# Mutating a nanobody against a Burkholderiaceae carrier domain protein

The target, a carrier domain-containing protein from Burkholderiaceae: MRQEIRDIINRAIDSQETLLPAAVDRSAGDATPIFGEGAPFDSMGLVSLIVQIEEMVESETGTAITLVSEKAMSAHRSPFATISSLGEFIESLLLEDARV

The starting design, a 119-residue nanobody: EVQLVESGGGLVQPGGSLRLSCAASGRTEGISRAGWFRQAPGQEREFVALIIVSYGSTDYSDSAKGRFTISRDNAKNTVYLQMNSLKPEDTGVYFCAARGFDGGTYTYWGQGTQVTVSS

In silico complex, binder last:
Amino acid sequence: MRQEIRDIINRAIDSQETLLPAAVDRSAGDATPIFGEGAPFDSMGLVSLIVQIEEMVESETGTAITLVSEKAMSAHRSPFATISSLGEFIESLLLEDARV
Amino acid sequence: EVQLVESGGGLVQPGGSLRLSCAASGRTEGISRAGWFRQAPGQEREFVALIIVSYGSTDYSDSAKGRFTISRDNAKNTVYLQMNSLKPEDTGVYFCAARGFDGGTYTYWGQGTQVTVSS
Repeated sequence: MRQEIRDIINRAIDSQETLLPAAVDRSAGDATPIFGEGAPFDSMGLVSLIVQIEEMVESETGTAITLVSEKAMSAHRSPFATISSLGEFIESLLLEDARV
Repeated sequence: EVQLVESGGGLVQPGGSLRLSCAASGRTEGISRAGWFRQAPGQEREFVALIIVSYGSTDYSDSAKGRFTISRDNAKNTVYLQMNSLKPEDTGVYFCAARGFDGGTYTYWGQGTQVTVSS
């Protein structure tokens, strides 16, 4: 996973932490849970986080990505489970259709 | 407002290597991604490789994977294509291309550099 993508995810988490009961424990690094059992974000928090990530990615790369899509919903493994899975999904969308 | 100049093309035997350079000048801070395309005589221009400037993420065509590497030197505003294990089918004119942050397609193009792979 690219460091710049890791940084975007962590900066988005930083901005959302004021809405959470506690700071997100990121000691697991890229394996840090985001959404799901025992994870810090509920459904509403996740939506806020991904909207912010979409905006940051577009501003920094000129590429509009959509994290909540049929592709995300049809995946065998949720892309929103950890920093790692989210980062890999972001990069895959970013490179999609970049060839034209 | 952005100018791209390719260099490094030439004649090489099959199995050889070449490194192409693409020097960017002008308002280069407005470039969001850069890439290499190639065109053989009588063929449509085809994608070879790209790099997303801010993130350094790269992608390759199926024919380039494992043999070619795109990279960028931020200090020099220069994009490189290292081409290894060259084959006769790699012959063509190689173009550097770039686009801004406004979406759409590649709008800045170099003049091209000839790569010929022949025994």

The site joined the target's N-terminal residues (Arg2, Glu4, Ile5), a helix end and loop (Glu60 to Thr63), and its C-terminal helix and tail (Glu91 to Val100). It mixed charged residues with hydrophobic ones such as Leu94, Leu95 and Ala98. The nanobody approached mainly through its CDR2 and CDR3 loops.

All structures and binding effects here were computed, and none was measured. In each round, a script made two mutations in the running best, initially the starting design. Numbering is sequential along each chain rather than by an antibody scheme, and residues are the nanobody's unless assigned to the target.

Round 1. Ser32 to Tyr in CDR1 was paired with Leu50 to Phe in CDR2. The serine had grazed target Thr61, and the leucine had rested against target Ala98 and Arg99. The predicted effect on binding was unfavorable, and the starting design stayed. The variant could not be placed reliably on the target, perhaps because one or both aromatic rings needed more room than was available.

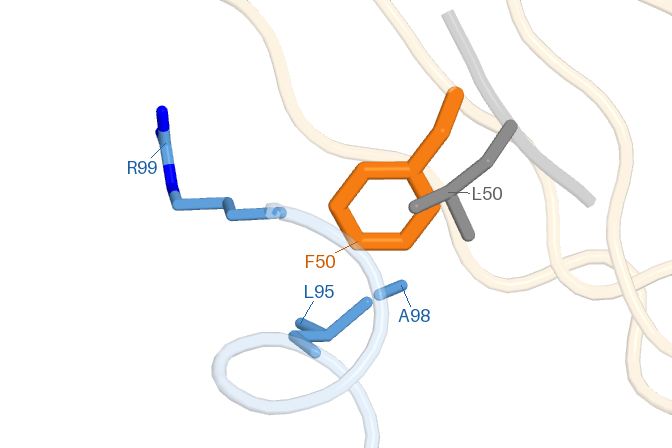
Leu50 to Phe near target Leu95, Ala98 and Arg99, with the old side chain gray, the new one orange and target residues blue. These views use one predicted model apiece and draw its polar contacts as dashes; only those that persist from model to model count as bonds in the text.

Round 2. The mutations were Arg33 to Gly in CDR1 and Tyr55 to Val in CDR2. Arg33 had hydrogen-bonded to target Thr63 and touched Ala98. Tyr55 had lain against target Glu4, Ile5, Ile8, Glu60, Thr61 and Leu94, hydrogen-bonding to Glu60. The modelled complex appeared more stable than the running best, and both mutations were kept. Gly33 made no lasting contact, while Val55 retained target Glu4, Ile5 and a backbone hydrogen bond to Arg2. Ile52 traded target Thr61 for Ala98, and CDR3 loosened its contact with target Val100. Shedding bulk may have let the nanobody settle differently.

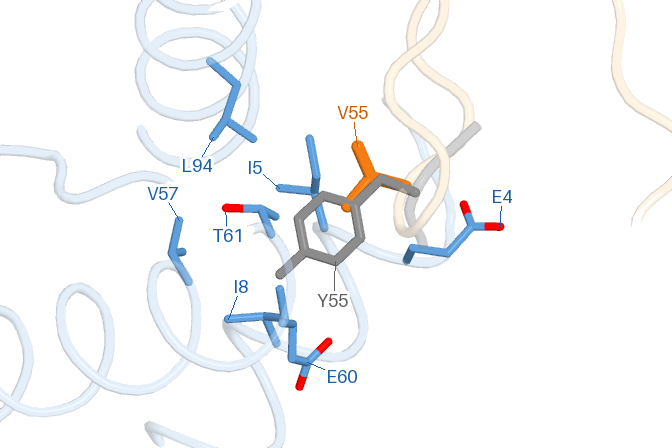
Tyr55 to Val among target Glu4, Ile5, Ile8, Glu60, Thr61 and Leu94.

Round 3. Ser57 to Tyr in CDR2 came with Arg99 to Val in CDR3. Ser57 had hydrogen-bonded to target Glu91 and touched Leu95, while Arg99 had formed a salt bridge and a backbone hydrogen bond with target Asp97. With these included, the binder was predicted to fall far short of the running best, and both were dropped. No dependable pose emerged. Valine cannot pair with an aspartate, and tyrosine may have crowded the helix.

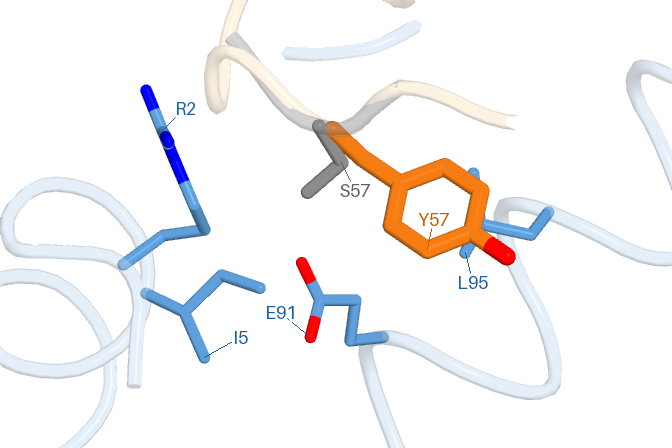
Ser57 to Tyr, overlaid on the earlier pose, near target Glu91 and Leu95.

Round 4. Gly30 to Ser in CDR1 accompanied Gly103 to Ser in CDR3. Gly30 had made no lasting contact, and Gly103 had only brushed target Gly62. The variant was predicted to be about as good a binder as the running best, which stayed in place. Neither serine engaged the target, although Arg99 gained a hydrogen bond to the backbone of target Ala98. Both positions probably lay too far out for a small hydroxyl to matter.

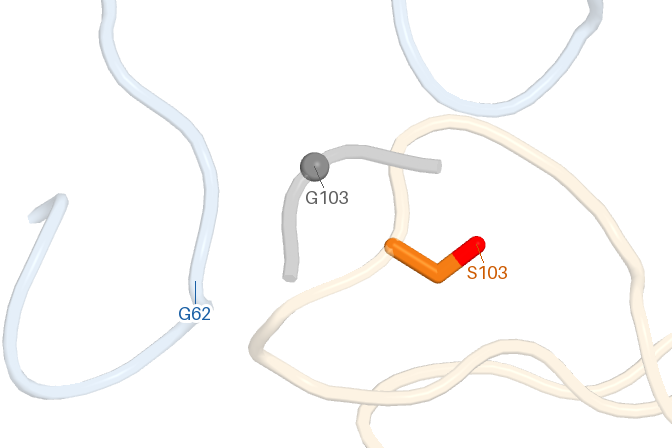
Gly103 to Ser beside target Gly62.

Round 5. Val55 to Asp and Asp59 to Trp were both in CDR2. Val55 had sat against target Glu4 and Ile5, and Asp59 had formed a salt bridge with target Arg99. The computed effect on binding was strongly unfavorable, so neither was kept. The binding pose was uncertain. Putting an acid beside target Glu4 and removing the acid that paired with target Arg99 were both plausible causes.

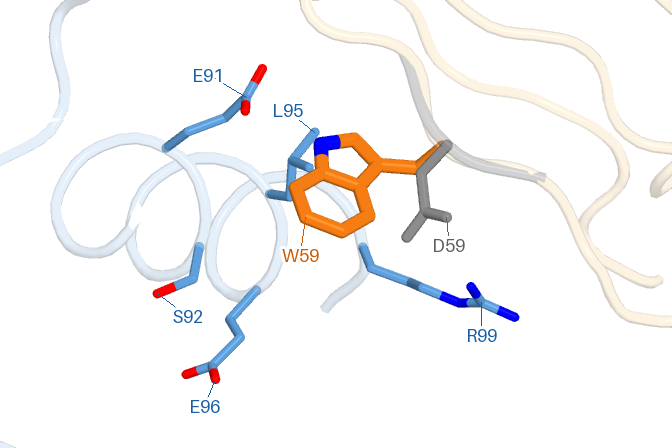
Asp59 to Trp, overlaid on the earlier pose, near target Leu95, Glu96 and Arg99.

Round 6. Asp59 to Asn was combined with Thr105 to Asn in CDR3. The aspartate had paired with target Arg99, and the threonine had just reached target Val100. The predicted complex appeared far less stable than the running best, and the pair was discarded. The variant found no reliable placement. Asparagine has nearly the shape of aspartate without its charge, which suggested that the charge mattered, though position 105 could have contributed.

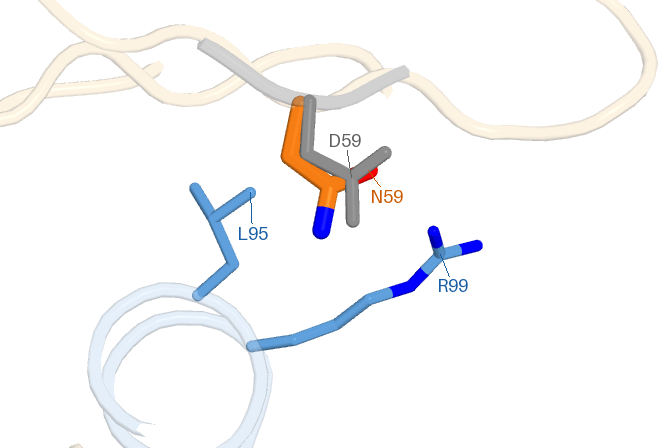
Asp59 to Asn, overlaid on the earlier pose, beside target Leu95 and Arg99.

Round 7. CDR2 received Ile52 to Met and Thr58 to Met. Ile52 had nestled against target Leu94, Leu95 and Ala98, while Thr58 had skimmed Leu95. The binder was expected to underperform the running best, and neither mutation was retained. Both methionines made only glancing contacts, and Val55 lost its backbone bond to target Arg2. New contacts from Asp59 to target Leu95 and Tyr106 to target Val100 apparently did not compensate. Branched isoleucine may have fitted this hydrophobic patch better than flexible methionine.

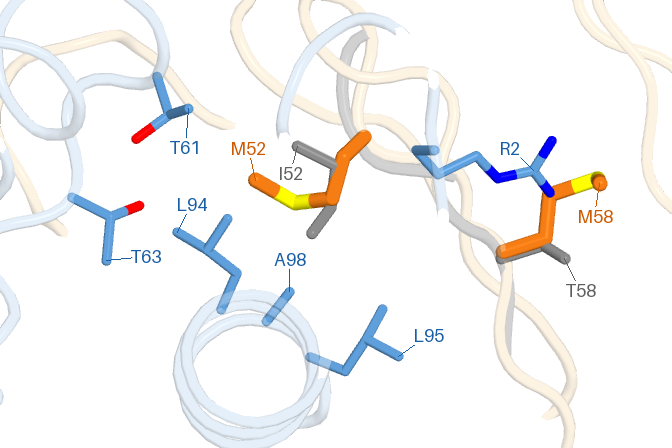
Ile52 to Met and Thr58 to Met near target Arg2, Thr61, Leu94, Leu95 and Ala98.

Round 8. Asp59 to Glu and Arg99 to Asn changed the residues that had formed salt bridges with target Arg99 and Asp97, respectively. This variant was predicted to be a far worse binder than the running best and was set aside. Its position on the target was unresolved. Glutamate kept the charge but added length, while asparagine lost both charge and reach, so either bridge might have suffered.

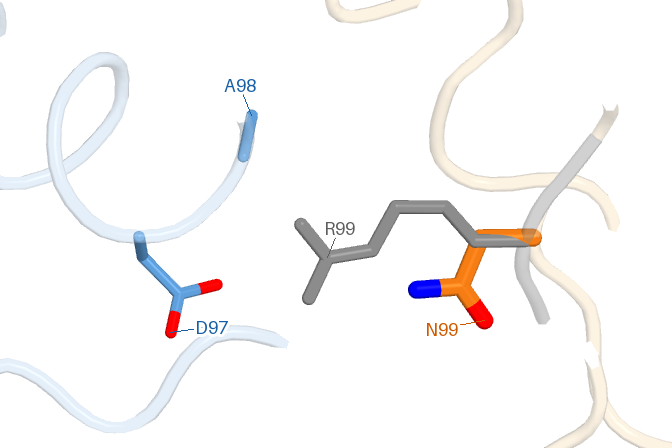
Nanobody Arg99 to Asn, overlaid on the earlier pose, near target Asp97 and Ala98.

Round 9. Arg99 to Tyr and Phe101 to Leu both fell in CDR3. Arg99 had held target Asp97, and Phe101 had lain across target Thr61 and Gly62. The prediction for binding was strongly unfavorable, leaving the running best unchanged. No trustworthy pose was found. Tyrosine offered size but no positive charge for the aspartate, a likely cost that could not be separated from the leucine's effect.

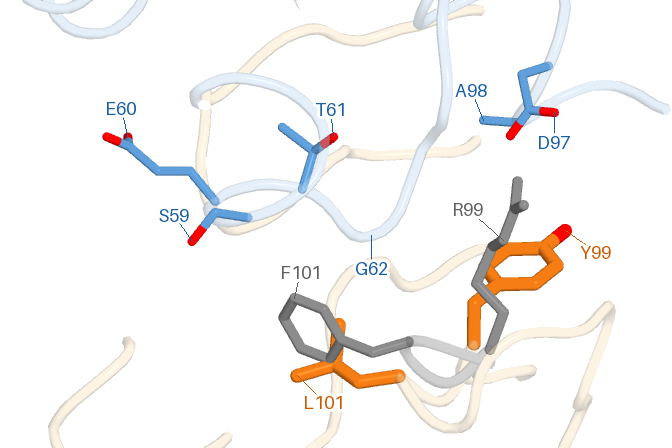
Phe101 to Leu and Arg99 to Tyr, overlaid on the earlier pose, near target Thr61, Gly62, Asp97 and Ala98.

Round 10. Leu50 to Met was joined by Ser54 to Gly in CDR2. Leu50 had contacted target Ala98 and Arg99, and Ser54 had hydrogen-bonded to the backbone of target Glu60. The modelled complex appeared much less stable than the running best, and both were dropped. The pose was again uncertain. Methionine may have fitted less snugly than leucine, or glycine may have left the loop too flexible.

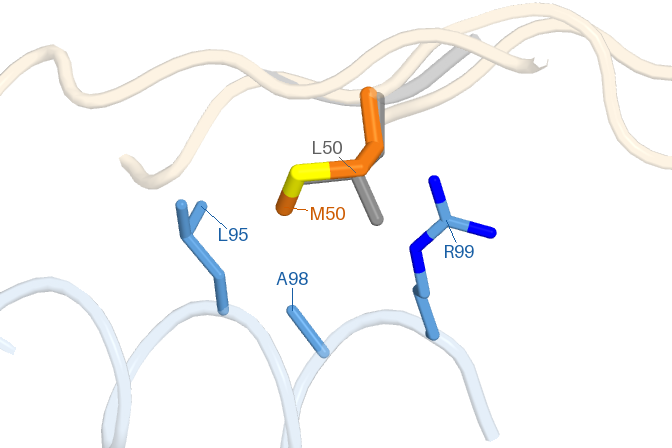
Leu50 to Met near target Leu95, Ala98 and Arg99.

Round 11. Ser54 to Ala came with Phe101 to Arg. The serine had bonded to the backbone of target Glu60, and the phenylalanine had covered target Thr61 and Gly62. With both included, the binder was predicted to outbind the running best, and it took that place. Ala54 leaned on target Thr61, while Arg101 touched target Gly62 and hydrogen-bonded to the backbone of target Ser59. Gly56 lost its backbone bond to target Arg2. Arginine plausibly suited this acidic helix end, since the C-terminal end of a helix exposes carbonyl oxygens.

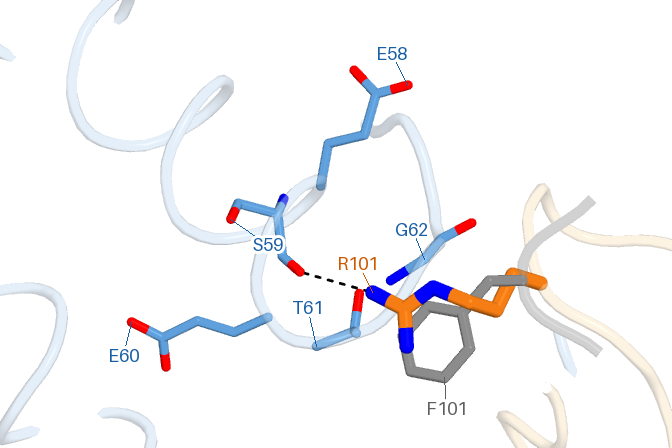
Phe101 to Arg alongside the target stretch from Glu58 to Gly62.

Round 12. Ala34 to Val in CDR1 was paired with Asp102 to Gly in CDR3. Ala34 had made no lasting contact, and Asp102 had shared a backbone-to-backbone hydrogen bond with target Gly62. The variant was predicted to be a better binder than the running best, and both mutations were carried forward. Val34 stayed off the target and Gly102 kept the same bond, so the contacts did not explain the gain. Removing a negative charge near target Glu58 was one possible reason.

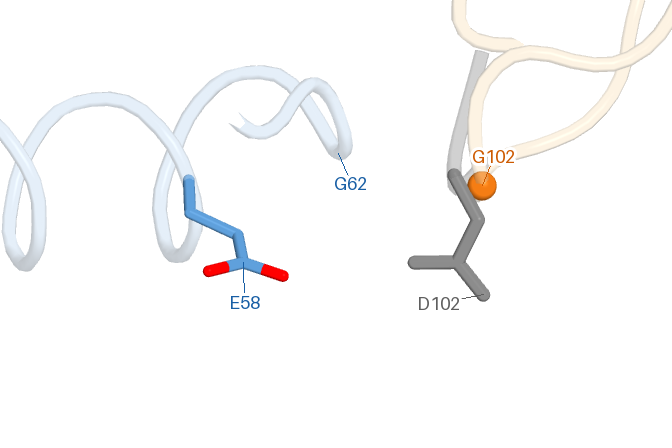
Asp102 to Gly near target Glu58 and Gly62.

Round 13. The mutations were Arg99 to His and Gly103 to Asp. Arg99 had bridged to target Asp97 and rested against Ala98, while Gly103 had brushed target Gly62 and Asp97. The computed effect on binding was unfavorable, and neither was kept. His99 only grazed target Asp97 and Ala98, and Asp103 made no lasting contact, although Arg72 gained a salt bridge with target Glu4. Shorter and mostly neutral, histidine was probably a poor stand-in for arginine.

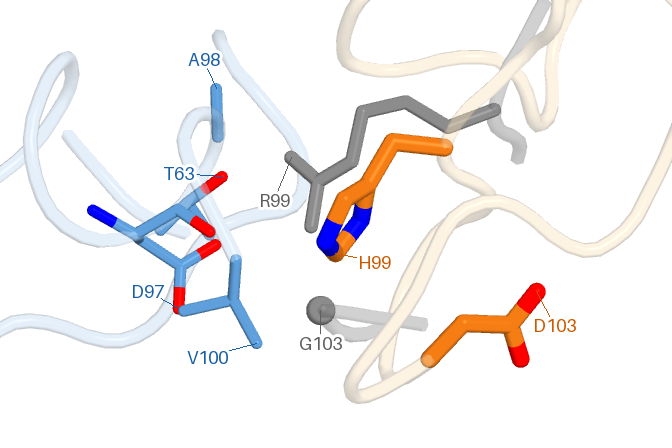
Arg99 to His and Gly103 to Asp near target Thr63, Asp97, Ala98 and Val100.

Round 14. Thr58 to Ile and Asp59 to Phe changed neighbors in CDR2. Thr58 had skimmed target Leu95, and Asp59 had paired with target Arg99. The predicted complex appeared far less stable than the running best, so both were discarded. No reliable pose emerged. Although target Leu95 was nearby, extra hydrophobic surface apparently could not replace the salt bridge.

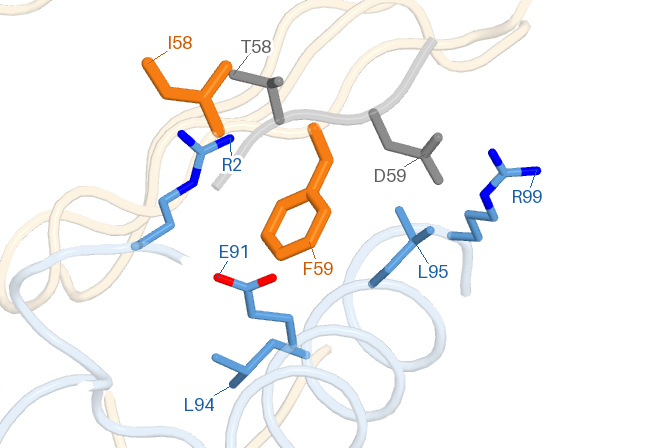
Asp59 to Phe and Thr58 to Ile, overlaid on the earlier pose, near target Leu94, Leu95 and Arg99.

Round 15. Ala54 to Gly was combined with Gly56 to Ser in CDR2. Ala54 had leaned on target Thr61, and Gly56 had lightly touched target Arg2. The binder was expected to trail the running best, which stood. Gly54 merely brushed target Glu4 and Glu60, and Arg101 lost its bond to the backbone of target Ser59. Ser56 gained a backbone bond to target Arg2, and Ile52 and Val55 reached target Thr61. The alanine's methyl group may have helped hold the loops in register.

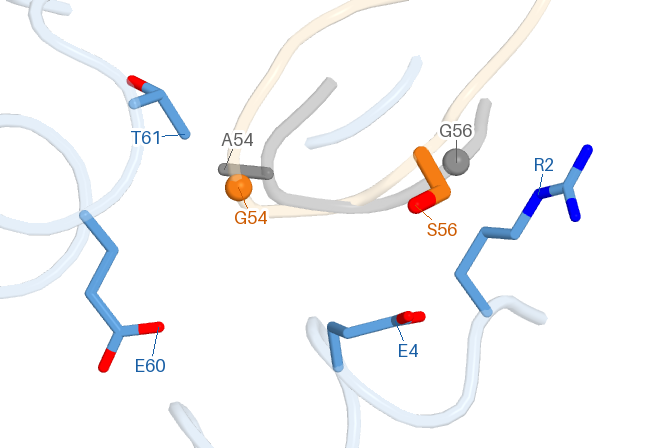
Ala54 to Gly and Gly56 to Ser near target Arg2, Glu4, Glu60 and Thr61.

Round 16. Ser32 to Gly accompanied Arg101 to Ser. Ser32 had grazed target Thr61, while Arg101 had touched target Gly62 and hydrogen-bonded to the backbones of target Glu58 and Ser59. The variant was predicted to be a much worse binder than the running best and was dropped. Gly32 made no lasting contact, and Ser101 kept only target Gly62. Serine was too short to reach the helix end, the likelier source of the loss.

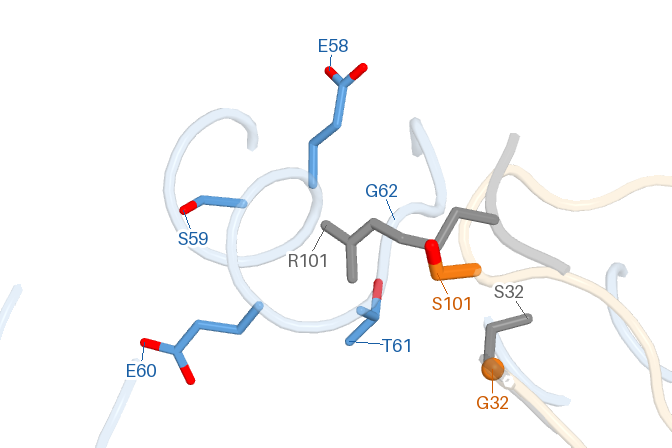
Arg101 to Ser and Ser32 to Gly beside the target stretch from Glu58 to Gly62.

Round 17. Thr58 to Ile was tried with Arg99 to Gly. The threonine had lightly contacted target Leu95, and the arginine had engaged target Asp97 and Ala98. The predicted effect on binding was strongly unfavorable, and neither was retained. The variant could not be placed with confidence. Glycine left no side chain to meet target Asp97, although a cost from the isoleucine was not excluded.

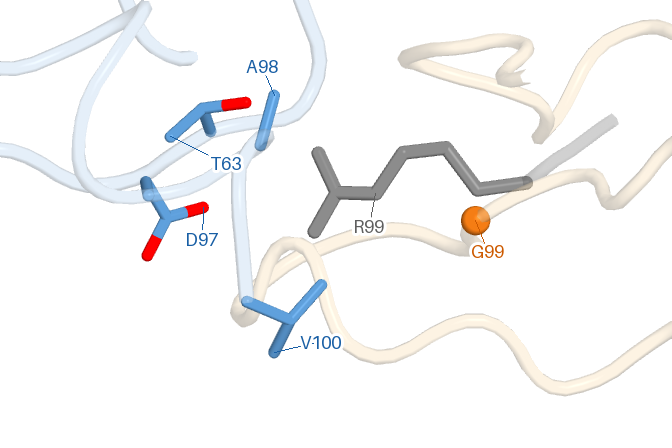
Nanobody Arg99 to Gly, overlaid on the earlier pose, near target Asp97 and Ala98.

Round 18. Gly56 to Ser came with Tyr106 to Gln in CDR3. Gly56 had brushed target Arg2, and Tyr106 had hydrogen-bonded to the backbone of target Ala98. The modelled complex appeared far less stable than the running best, and the pair was set aside. No dependable pose was found. Ser56 had allowed a pose in round 15, which cast some suspicion on glutamine, shorter and more flexible than tyrosine.

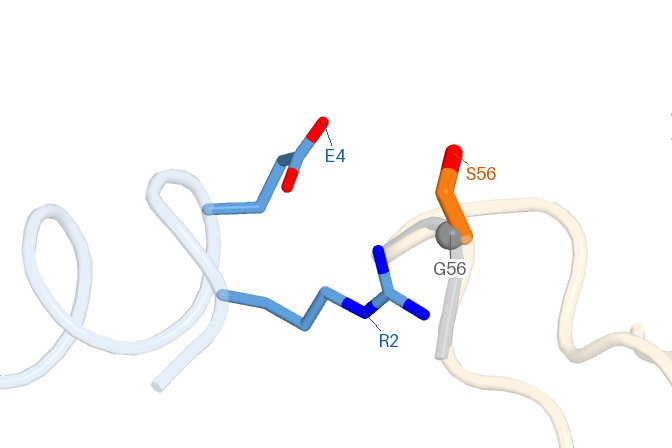
Gly56 to Ser, overlaid on the earlier pose, near target Arg2 and Glu4.

Round 19. Ile52 to Phe was paired with Arg99 to Ser. Ile52 had fitted against target Leu94, Leu95 and Ala98, and Arg99 had held target Asp97. The binder was predicted to fall well below the running best, and both were dropped. Its pose was unresolved. The ring may have overfilled the hydrophobic patch, and serine could not supply the salt bridge.

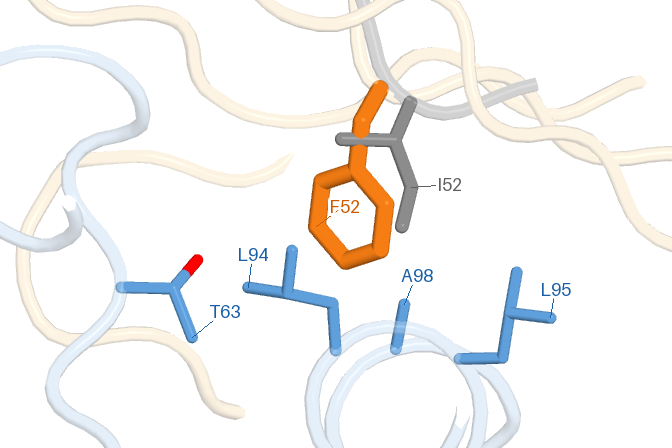
Ile52 to Phe, overlaid on the earlier pose, near target Leu94, Leu95 and Ala98.

The best design overall came from round 12 and carried Arg33 to Gly, Ala34 to Val, Ser54 to Ala, Tyr55 to Val, Phe101 to Arg and Asp102 to Gly. It was predicted to bind far better than the starting design, with a confidently modelled interface.

Its sequence: EVQLVESGGGLVQPGGSLRLSCAASGRTEGISGVGWFRQAPGQEREFVALIIVAVGSTDYSDSAKGRFTISRDNAKNTVYLQMNSLKPEDTGVYFCAARGRGGGTYTYWGQGTQVTVSS

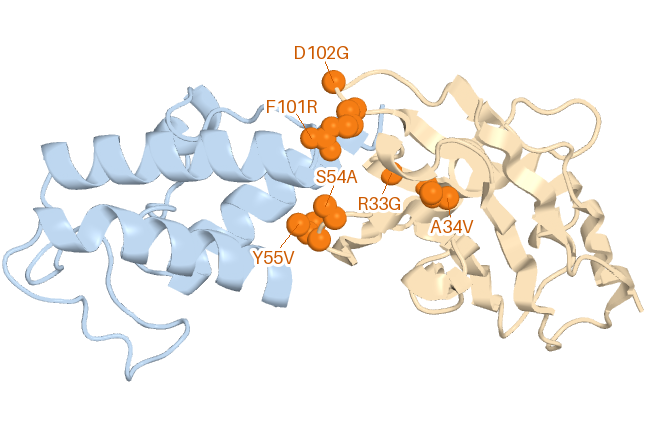
The final complex, with the target pale blue, the nanobody pale orange and the side chains that differ from the start as orange spheres.

Because mutations came in pairs, each position's role remained an inference. The predictions favored opposite charges at the target's C-terminal end, with Asp59 facing target Arg99 and the nanobody's Arg99 facing target Asp97. They also favored the long, positive Arg101 reaching the backbone of target Glu58 and Ser59.

Hydrophobic contact came from Leu50 and Ile52 on the target's C-terminal helix, framework Phe47 against target Arg99, and the compact Ala54 and Val55 against target Thr61 and Ile5, respectively. Hydrogen bonds ran from Ser57 to target Glu91, from Tyr106 to the backbone of target Ala98, and from the backbones of Val55 and Gly102 to target Arg2 and Gly62.

The predictions argued against replacing Asp59 or Arg99, swapping Leu50 or Ile52 for methionine or phenylalanine, placing glycine at 54, and shortening Arg101. They favored a binder with modest aliphatic side chains on the hydrophobic patches and well-placed charges around them.